Side-chain edits in a minibinder against an archaeal HNH endonuclease

The target was an HNH endonuclease from Archaea, with the sequence: MVPVNDGRSPAPIDRSVLERLRSQFLGSRMFQSAEIVTAGKLHLRVDLSDEYYPNEVSARLEIRWYRNDEFNVHYQEERQDSAWKCRWDRHPNVHNSRDHFHLPPTSSRSDAQNEQWPVDHRDVSRLVLNRIEERIEVLWEQQ

The starting design was a 75-residue minibinder: SLPKELREELRKELVKAIPTTEKAEAEAAKVVAILKAAGDGEEVQKALKTAKNIRQNHHVAIFLMNRKLRKAEAQ

Backbone model:
Amino acid sequence: MVPVNDGRSPAPIDRSVLERLRSQFLGSRMFQSAEIVTAGKLHLRVDLSDEYYPNEVSARLEIRWYRNDEFNVHYQEERQDSAWKCRWDRHPNVHNSRDHFHLPPTSSRSDAQNEQWPVDHRDVSRLVLNRIEERIEVLWEQQ
Amino acid sequence: SLPKELREELRKELVKAIPTTEKAEAEAAKVVAILKAAGDGEEVQKALKTAKNIRQNHHVAIFLMNRKLRKAEAQ
Repeated sequence: MVPVNDGRSPAPIDRSVLERLRSQFLGSRMFQSAEIVTAGKLHLRVDLSDEYYPNEVSARLEIRWYRNDEFNVHYQEERQDSAWKCRWDRHPNVHNSRDHFHLPPTSSRSDAQNEQWPVDHRDVSRLVLNRIEERIEVLWEQQ
Repeated sequence: SLPKELREELRKELVKAIPTTEKAEAEAAKVVAILKAAGDGEEVQKALKTAKNIRQNHHVAIFLMNRKLRKAEAQ
């Protein structure tokens, strides 16, 4: 049987996963807010506390998680004249494995690494947080 | 992947350093409060910005030391 693209949408967003992640993030002083955004595609937006970043840097996560366990986690830092971005993904990709990471600072489509992510969203969030903590350490070493 | 002896020495130094840094953050926070109460003069506002930066530096240092302590204890 040859699969065809029949125009179906991808699996729906798993709101229950987003709600559990929201609760998890709000339990940490690293985050100043976590809100499920319903405008556009349903996602979780998490703002990191400015207390952990140098002046004029702000940071956020934007998370989509689907009922088929596909996901995107976008991490972004905004500065006066630039952005620093990376992204953890699980979805089909022509040039990379299903699990892949788009490298900072641009998170470009062509600058990605094949990876193997855990299935469970709790394990994925843990590795994302560890990477953010490493990033904070690097930022302060550069001061 | 530090040797066990170095991890234990790091743990001991972090356990000592964290409370000292917490005291420094608290002292910087007192200076911030004093300067906030001192009004809107230009020199006061410059000093306030500096005091806020010093407090934040200690806050982040505590955070990073606690992260290193967790990693040293995880082995």

All structures were computed, and every effect on binding is a prediction drawn from them rather than a measurement.

The first variant changed binder arginine 55 to tryptophan, asparagine 57 to leucine and lysine 68 to asparagine, all in the second helix. The arginine and lysine had formed salt bridges with target Glu51 and Glu137, respectively, while the asparagine grazed Trp140. The combination was predicted to be neutral, leaving the starting design as the baseline. The new tryptophan packed against target Glu51 and the leucine against Trp140, perhaps offsetting the lost bridges.

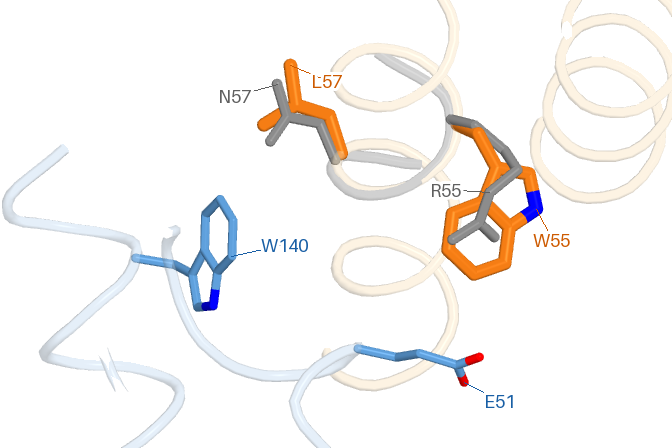
Arginine 55 to tryptophan and asparagine 57 to leucine, with old side chains gray, new ones orange, and target Glu51 and Trp140 blue. Each close-up shows one of several predicted models, with close polar atoms joined by dashes; only those that persist from model to model count as bonds in the text.

Binder valine 60, which lay against target Tyr52 and Trp140, was next changed to glycine, and methionine 65, which had no steady target contact, to leucine. The pair was predicted to be strongly deleterious, and no reliable pose emerged. Glycine may have both removed hydrophobic packing and loosened the helix.

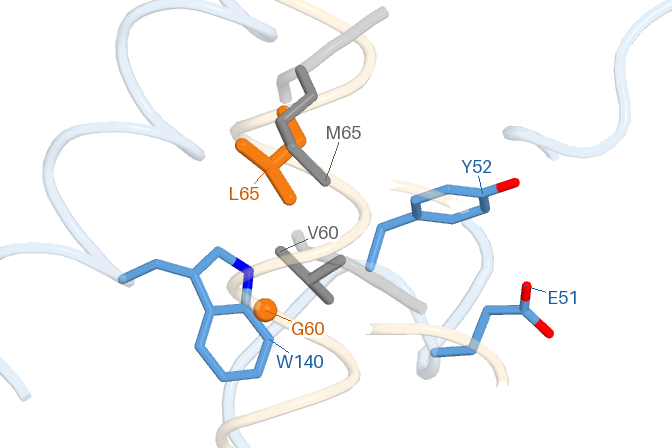
Valine 60 to glycine and methionine 65 to leucine, with target Tyr52 and Trp140.

Valine 60 to glycine was also combined with glutamate 42 to serine, outside the interface, and arginine 70 to lysine, at a salt bridge to target Glu133. Again the prediction was strongly deleterious, with no dependable pose. The shared glycine was the likeliest cause, although it was not tested alone.

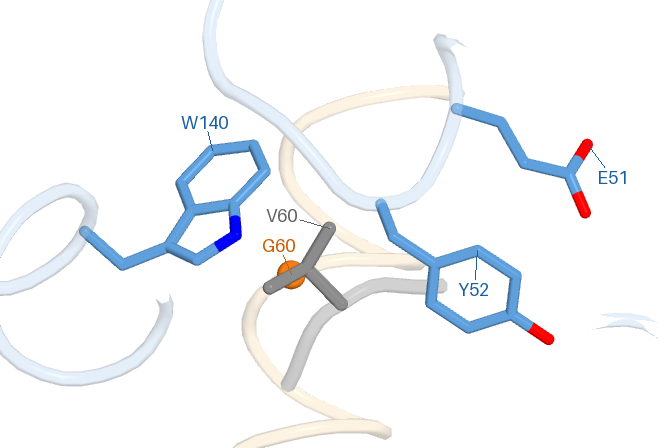
Valine 60 to glycine beside target Glu51, Tyr52 and Trp140.

Another variant changed arginine 55 to lysine, glutamine 56 to arginine and lysine 68 to arginine. The glutamine had hydrogen-bonded to the backbone of target Asp50, Glu51 and Tyr53, while the other two paired with Glu51 and Glu137. The predicted effect was neutral. Binder Lys55 kept its bridge, Arg56 traded the backbone bonds for one to target Asn55, and binder Arg68 turned to target Glu141, so alternative polar contacts apparently compensated.

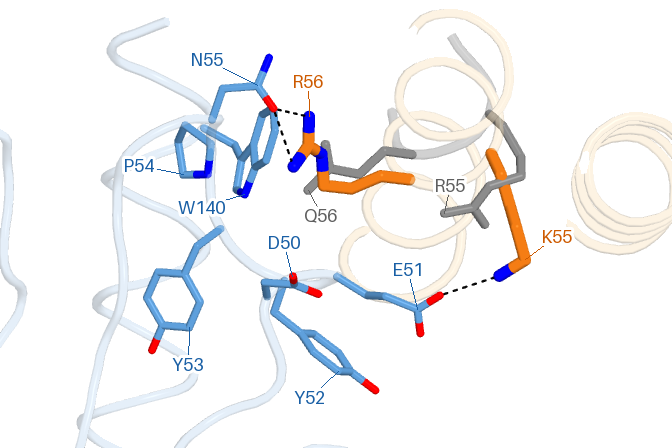
Glutamine 56 to arginine and arginine 55 to lysine, with target Asp50 through Asn55.

Glutamine 56 to valine came with phenylalanine 63 to isoleucine and arginine 67 to tyrosine. The phenylalanine had nestled among target Met30, Tyr52, Glu133 and Ile136, and the arginine had bonded to Asn130, Glu133 and Glu134. This set was predicted to be highly deleterious. The binder could not be placed reliably, plausibly because it had surrendered the glutamine's hydrogen bonds, a well-packed ring and a positive charge together.

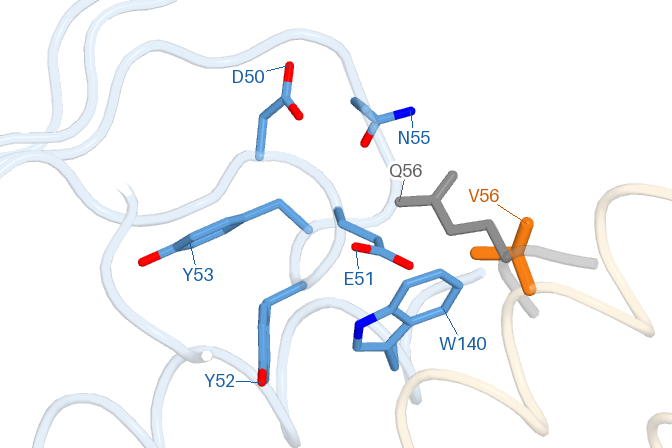
Glutamine 56 to valine, with target Asp50, Glu51 and Tyr53.

Arginine 67 to tyrosine recurred alongside valine 60 to phenylalanine and leucine 64 to asparagine. The leucine had rested on target Glu137, adding to the arginine's bridges and the valine's aromatic contacts. A strongly deleterious effect was predicted, without a credible pose. Crowding near target Trp140 and lost charge pairing were both possible causes.

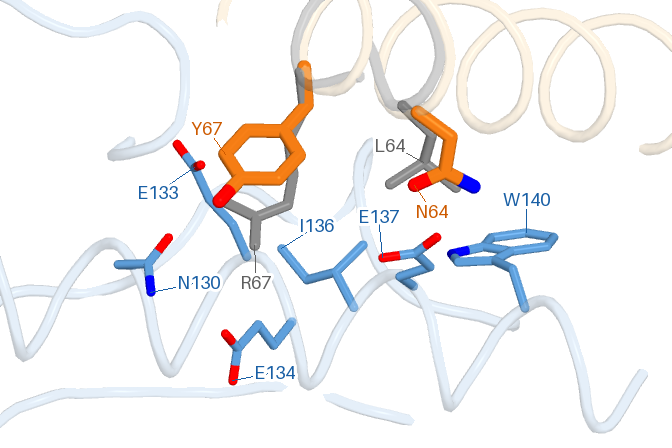
Arginine 67 to tyrosine and leucine 64 to asparagine, overlaid on the baseline pose near target Glu133, Glu134 and Glu137.

Leucine 64 to aspartate and arginine 67 to glutamate altered two residues facing the target helix that carried Glu133, Glu134 and Glu137. These edits were predicted to be severely deleterious and left the pose unresolved. The added carboxylates were probably repelled by this acidic surface.

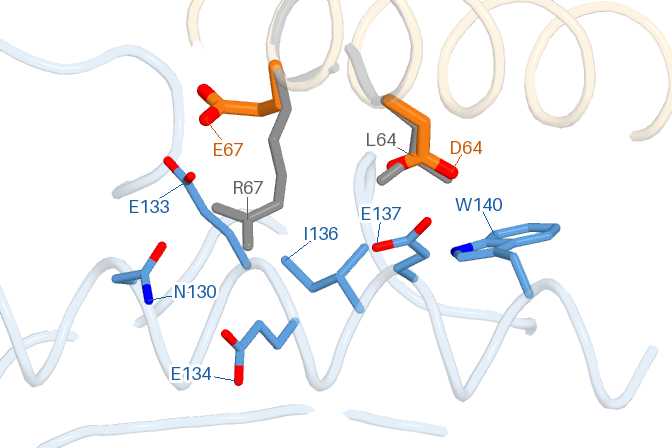
Arginine 67 to glutamate and leucine 64 to aspartate, overlaid on the baseline pose near target Glu133, Glu134 and Glu137.

Valine 60 to methionine and arginine 67 to serine changed the contacts with the target's aromatic rings and its acidic helix. The predicted outcome was strongly deleterious, with no trustworthy complex. Short, uncharged serine could not supply salt bridges, and methionine may have fitted the valine's space poorly.

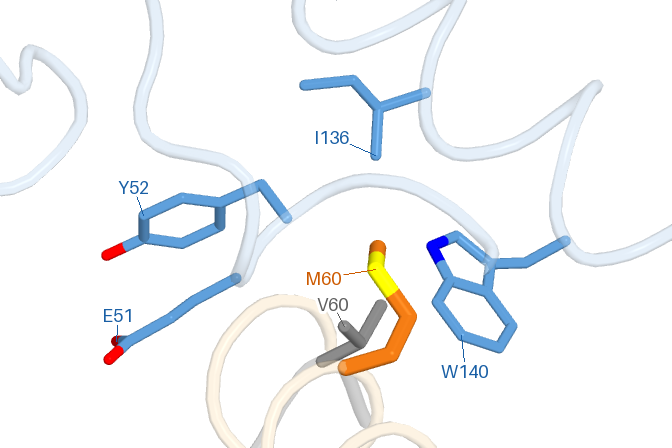
Valine 60 to methionine, with target Tyr52, Ile136 and Trp140.

Phenylalanine 63 to methionine and arginine 67 to histidine replaced two residues that both leaned on target Glu133. This variant too was predicted to be highly deleterious, and its placement was uncertain. Methionine lacks a flat ring and histidine is mostly uncharged at neutral pH, so packing and electrostatics may both have suffered.

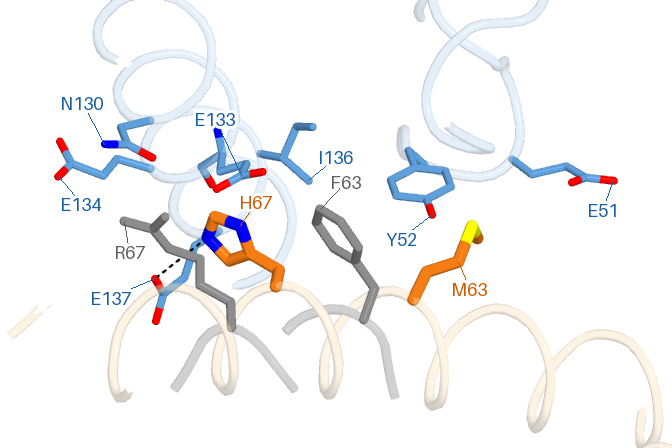
Arginine 67 to histidine and phenylalanine 63 to methionine, with target Tyr52, Glu133 and Ile136.

The next edits were arginine 55 to lysine, arginine 70 to lysine and lysine 71 to arginine. The arginines had bridged to target Glu51 and Glu133, whereas the lysine only brushed Asn130. Predicted to be beneficial, this variant became the baseline. Binder Arg71 took over from Lys68 in pairing with target Glu137. Binder Lys55 kept its bridge despite lying near target Arg29, while binder Lys70 scarcely reached its partner and Val60 and Phe63 lost some packing. These mixed changes did not clearly explain the gain.

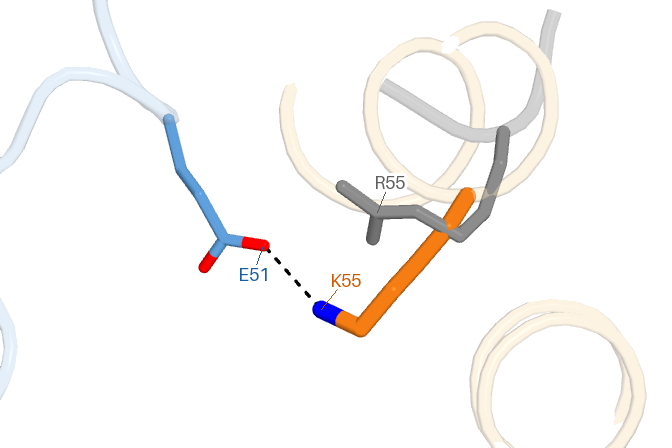
Arginine 55 to lysine beside target Glu51.

On this baseline, histidine 59 to tyrosine was paired with valine 60 to tyrosine. The histidine had packed against target Glu51 and Tyr52, hydrogen-bonding to the latter, and the valine had touched Trp140. The pair was predicted to be strongly deleterious. No reliable pose was found, perhaps because two bulky neighbouring rings prevented close approach.

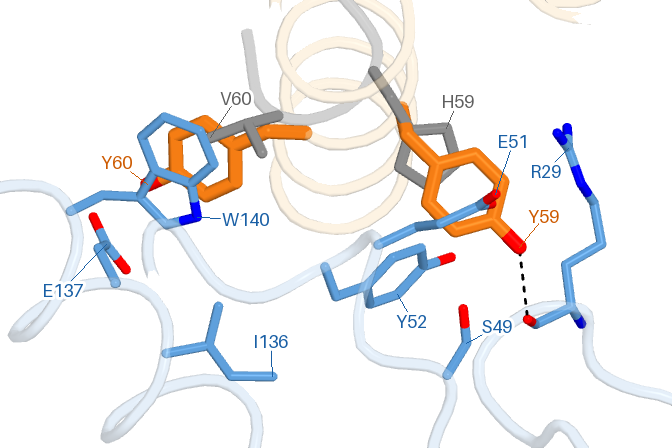
Histidine 59 to tyrosine and valine 60 to tyrosine, with target Glu51, Tyr52 and Trp140.

Glutamine 56 to aspartate, valine 60 to phenylalanine and arginine 71 to tyrosine affected contacts with the target's loop backbone, Trp140 and Glu137, respectively. The prediction was severely deleterious, and the pose undetermined. Likely contributors were an acid near target Glu51, excess bulk and a lost salt bridge.

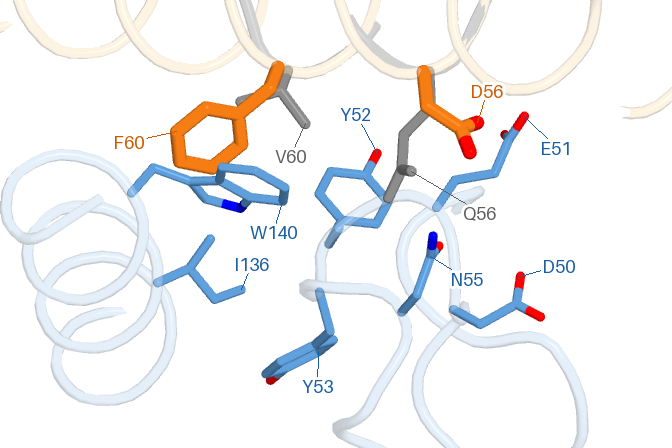
Valine 60 to phenylalanine and glutamine 56 to aspartate, overlaid on the baseline pose near target Glu51 and Trp140.

Histidine 59 to valine was combined with arginine 71 to lysine, at the contacts with target Glu51 and Tyr52 and the bridge to Glu137. Together they were predicted to be strongly beneficial, and both were carried into the baseline. Binder Val59 retained the packing without the hydrogen bond, and Lys71 retained the bridge. A compact nonpolar side chain may have suited target Tyr52 better, although the two edits were not separated.

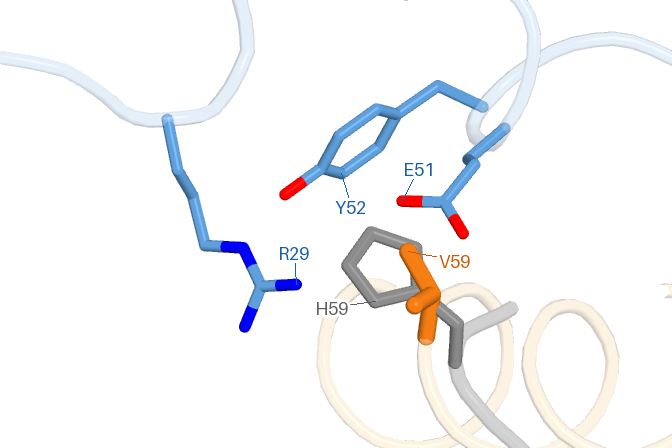
Histidine 59 to valine, with target Arg29, Glu51 and Tyr52.

Valine 60 to glycine was then tried with alanine 72 to valine. The original valine had lain against target Trp140, and the alanine had no lasting target contact. The variant was predicted to be deleterious. Binder Gly60 only grazed the tryptophan and Val72 stayed clear of the target. Binder Leu64 now packed against that ring, apparently without making up the loss.

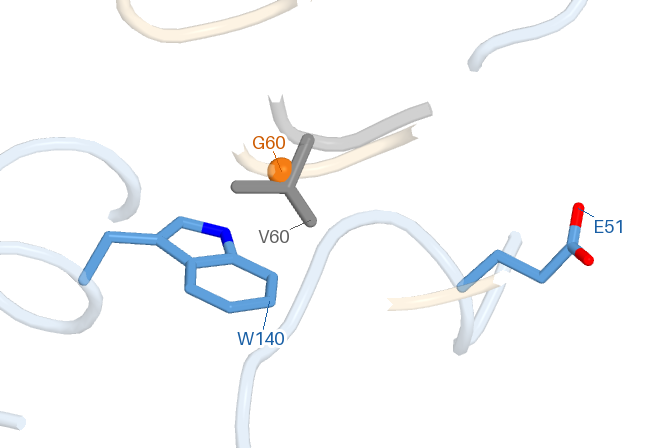
Valine 60 to glycine, with target Glu51 and Trp140.

Lysine 55 to glutamate was paired with lysine 70 to arginine. The first lysine had bridged to target Glu51 near Arg29, and the second, in this baseline, to Glu133. A strongly deleterious effect was predicted. Binder Glu55 paired with target Arg29 but sat close to the like-charged Glu51, while binder Arg70 kept its bridge. The reversed charge may have been a poor trade, though the arginine could also have contributed.

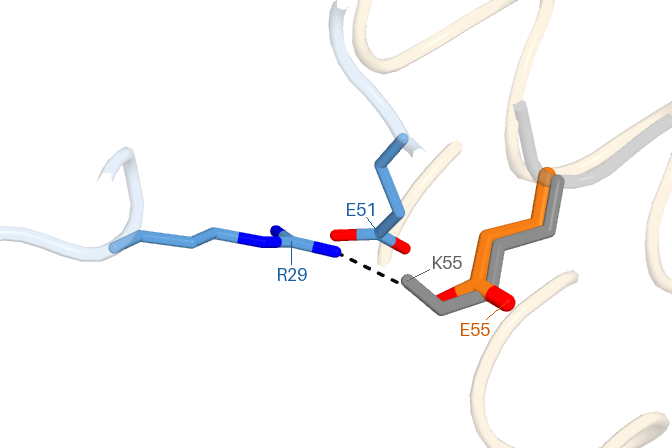
Lysine 55 to glutamate, with target Arg29 and Glu51.

Valine 60 to glycine and lysine 70 to arginine were then combined, at the contacts with target Trp140 and Glu133. This pairing was predicted to be highly deleterious. The glycine again lost most of the packing, and the arginine preserved the bridge. The larger penalty than with glycine and binder Val72 suggested that lysine was preferable at position 70, for reasons the contacts did not reveal.

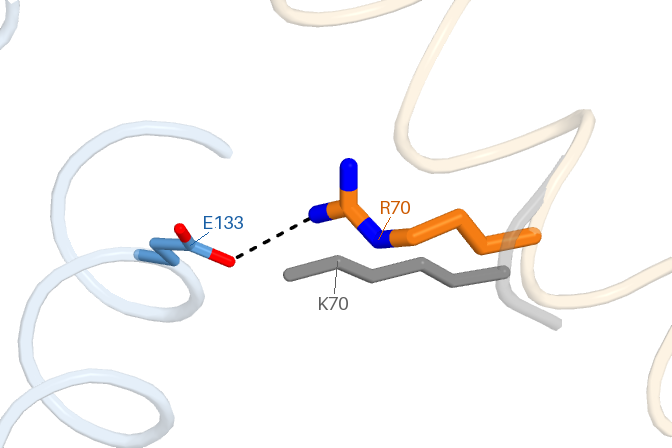
Lysine 70 to arginine beside target Glu133.

Lysine 55 to arginine, valine 60 to alanine and arginine 67 to proline replaced partners of target Glu51, of Trp140, and of Asn130, Glu133 and Glu137, respectively. The set was predicted to be severely deleterious. The binder adopted a different pose, in which Arg55 bonded to target Glu51 and Tyr52 but the other two new residues made no steady contact. Proline probably distorted the helix besides removing a charge.

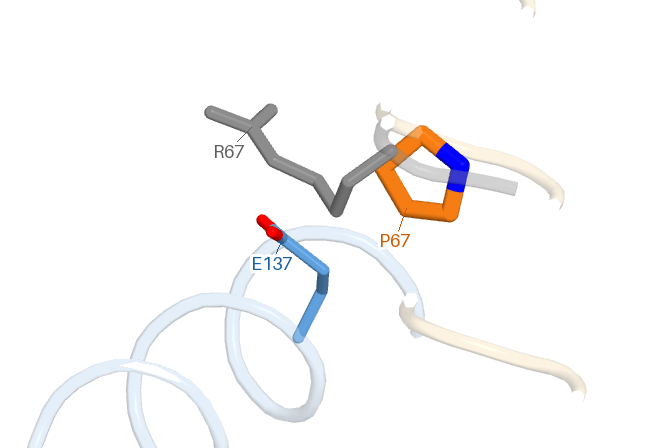
Arginine 67 to proline, with target Glu137 and the baseline binder overlaid on the variant's pose.

Lysine 55 to arginine also accompanied glutamine 56 to methionine and valine 60 to leucine. The old residues had held target Glu51, the backbone of Glu51 and Tyr53, and Trp140. The predicted effect was strongly deleterious. The pose shifted, with the arginine hydrogen-bonding to the target loop, the methionine lying on Tyr52 and Trp140, and the leucine on Glu137. The longer hydrophobic side chains may have drawn the helix out of register.

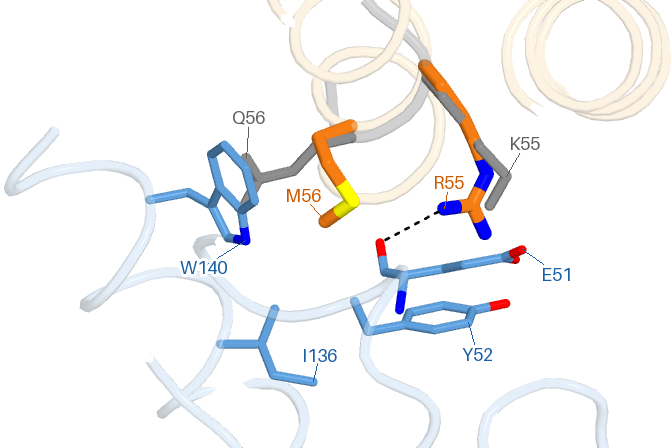
Glutamine 56 to methionine and lysine 55 to arginine, with target Glu51, Tyr52 and Trp140 and the baseline binder overlaid on the variant's pose.

Glutamine 56 to histidine, valine 60 to serine and arginine 67 to proline changed contacts with the target's loop, Trp140 and acidic helix. They were predicted to be highly deleterious, and no dependable pose resulted. Weaker packing, lost charge and a disrupted binder helix could each have played a part.

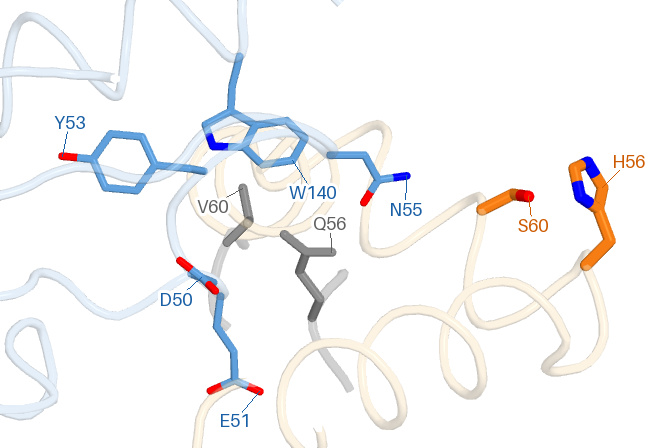
Glutamine 56 to histidine and valine 60 to serine, overlaid on the baseline pose near target Glu51, Tyr53 and Trp140.

The best design overall differed from the start by arginine 55 to lysine, histidine 59 to valine and arginine 70 to lysine, together predicted to be strongly beneficial. Its sequence was: SLPKELREELRKELVKAIPTTEKAEAEAAKVVAILKAAGDGEEVQKALKTAKNIKQNHVVAIFLMNRKLKKAEAQ

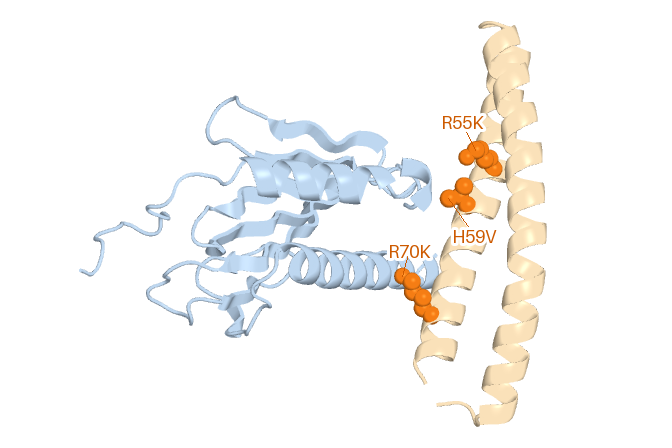
The final complex, with the target pale blue, the binder pale orange and side chains differing from the start as orange spheres.

The predictions favored a binder helix with a nonpolar centre and positive charges on either side. Compact valines at binder positions 59 and 60 covered target Tyr52 and Trp140, while binder Phe63 and Leu64 extended the packing onto the target's helix. On one side, binder Lys55 paired with target Glu51, and binder Gln56 hydrogen-bonded to the loop backbone, although arginine was tolerated there in one combination. Binder Glu25, from the first helix, paired with target Arg29. On the other side, binder Arg67, Lys70 and Lys71 met target Glu133 and Glu137.

Every variant that replaced binder Val60 or Arg67 was predicted to be deleterious, though always in company with other edits. With that caveat, the predictions favored keeping both, and avoiding bulky rings at binder positions 59 and 60, glycine or proline along the contact face, and acidic side chains on this helix opposite the target's glutamates.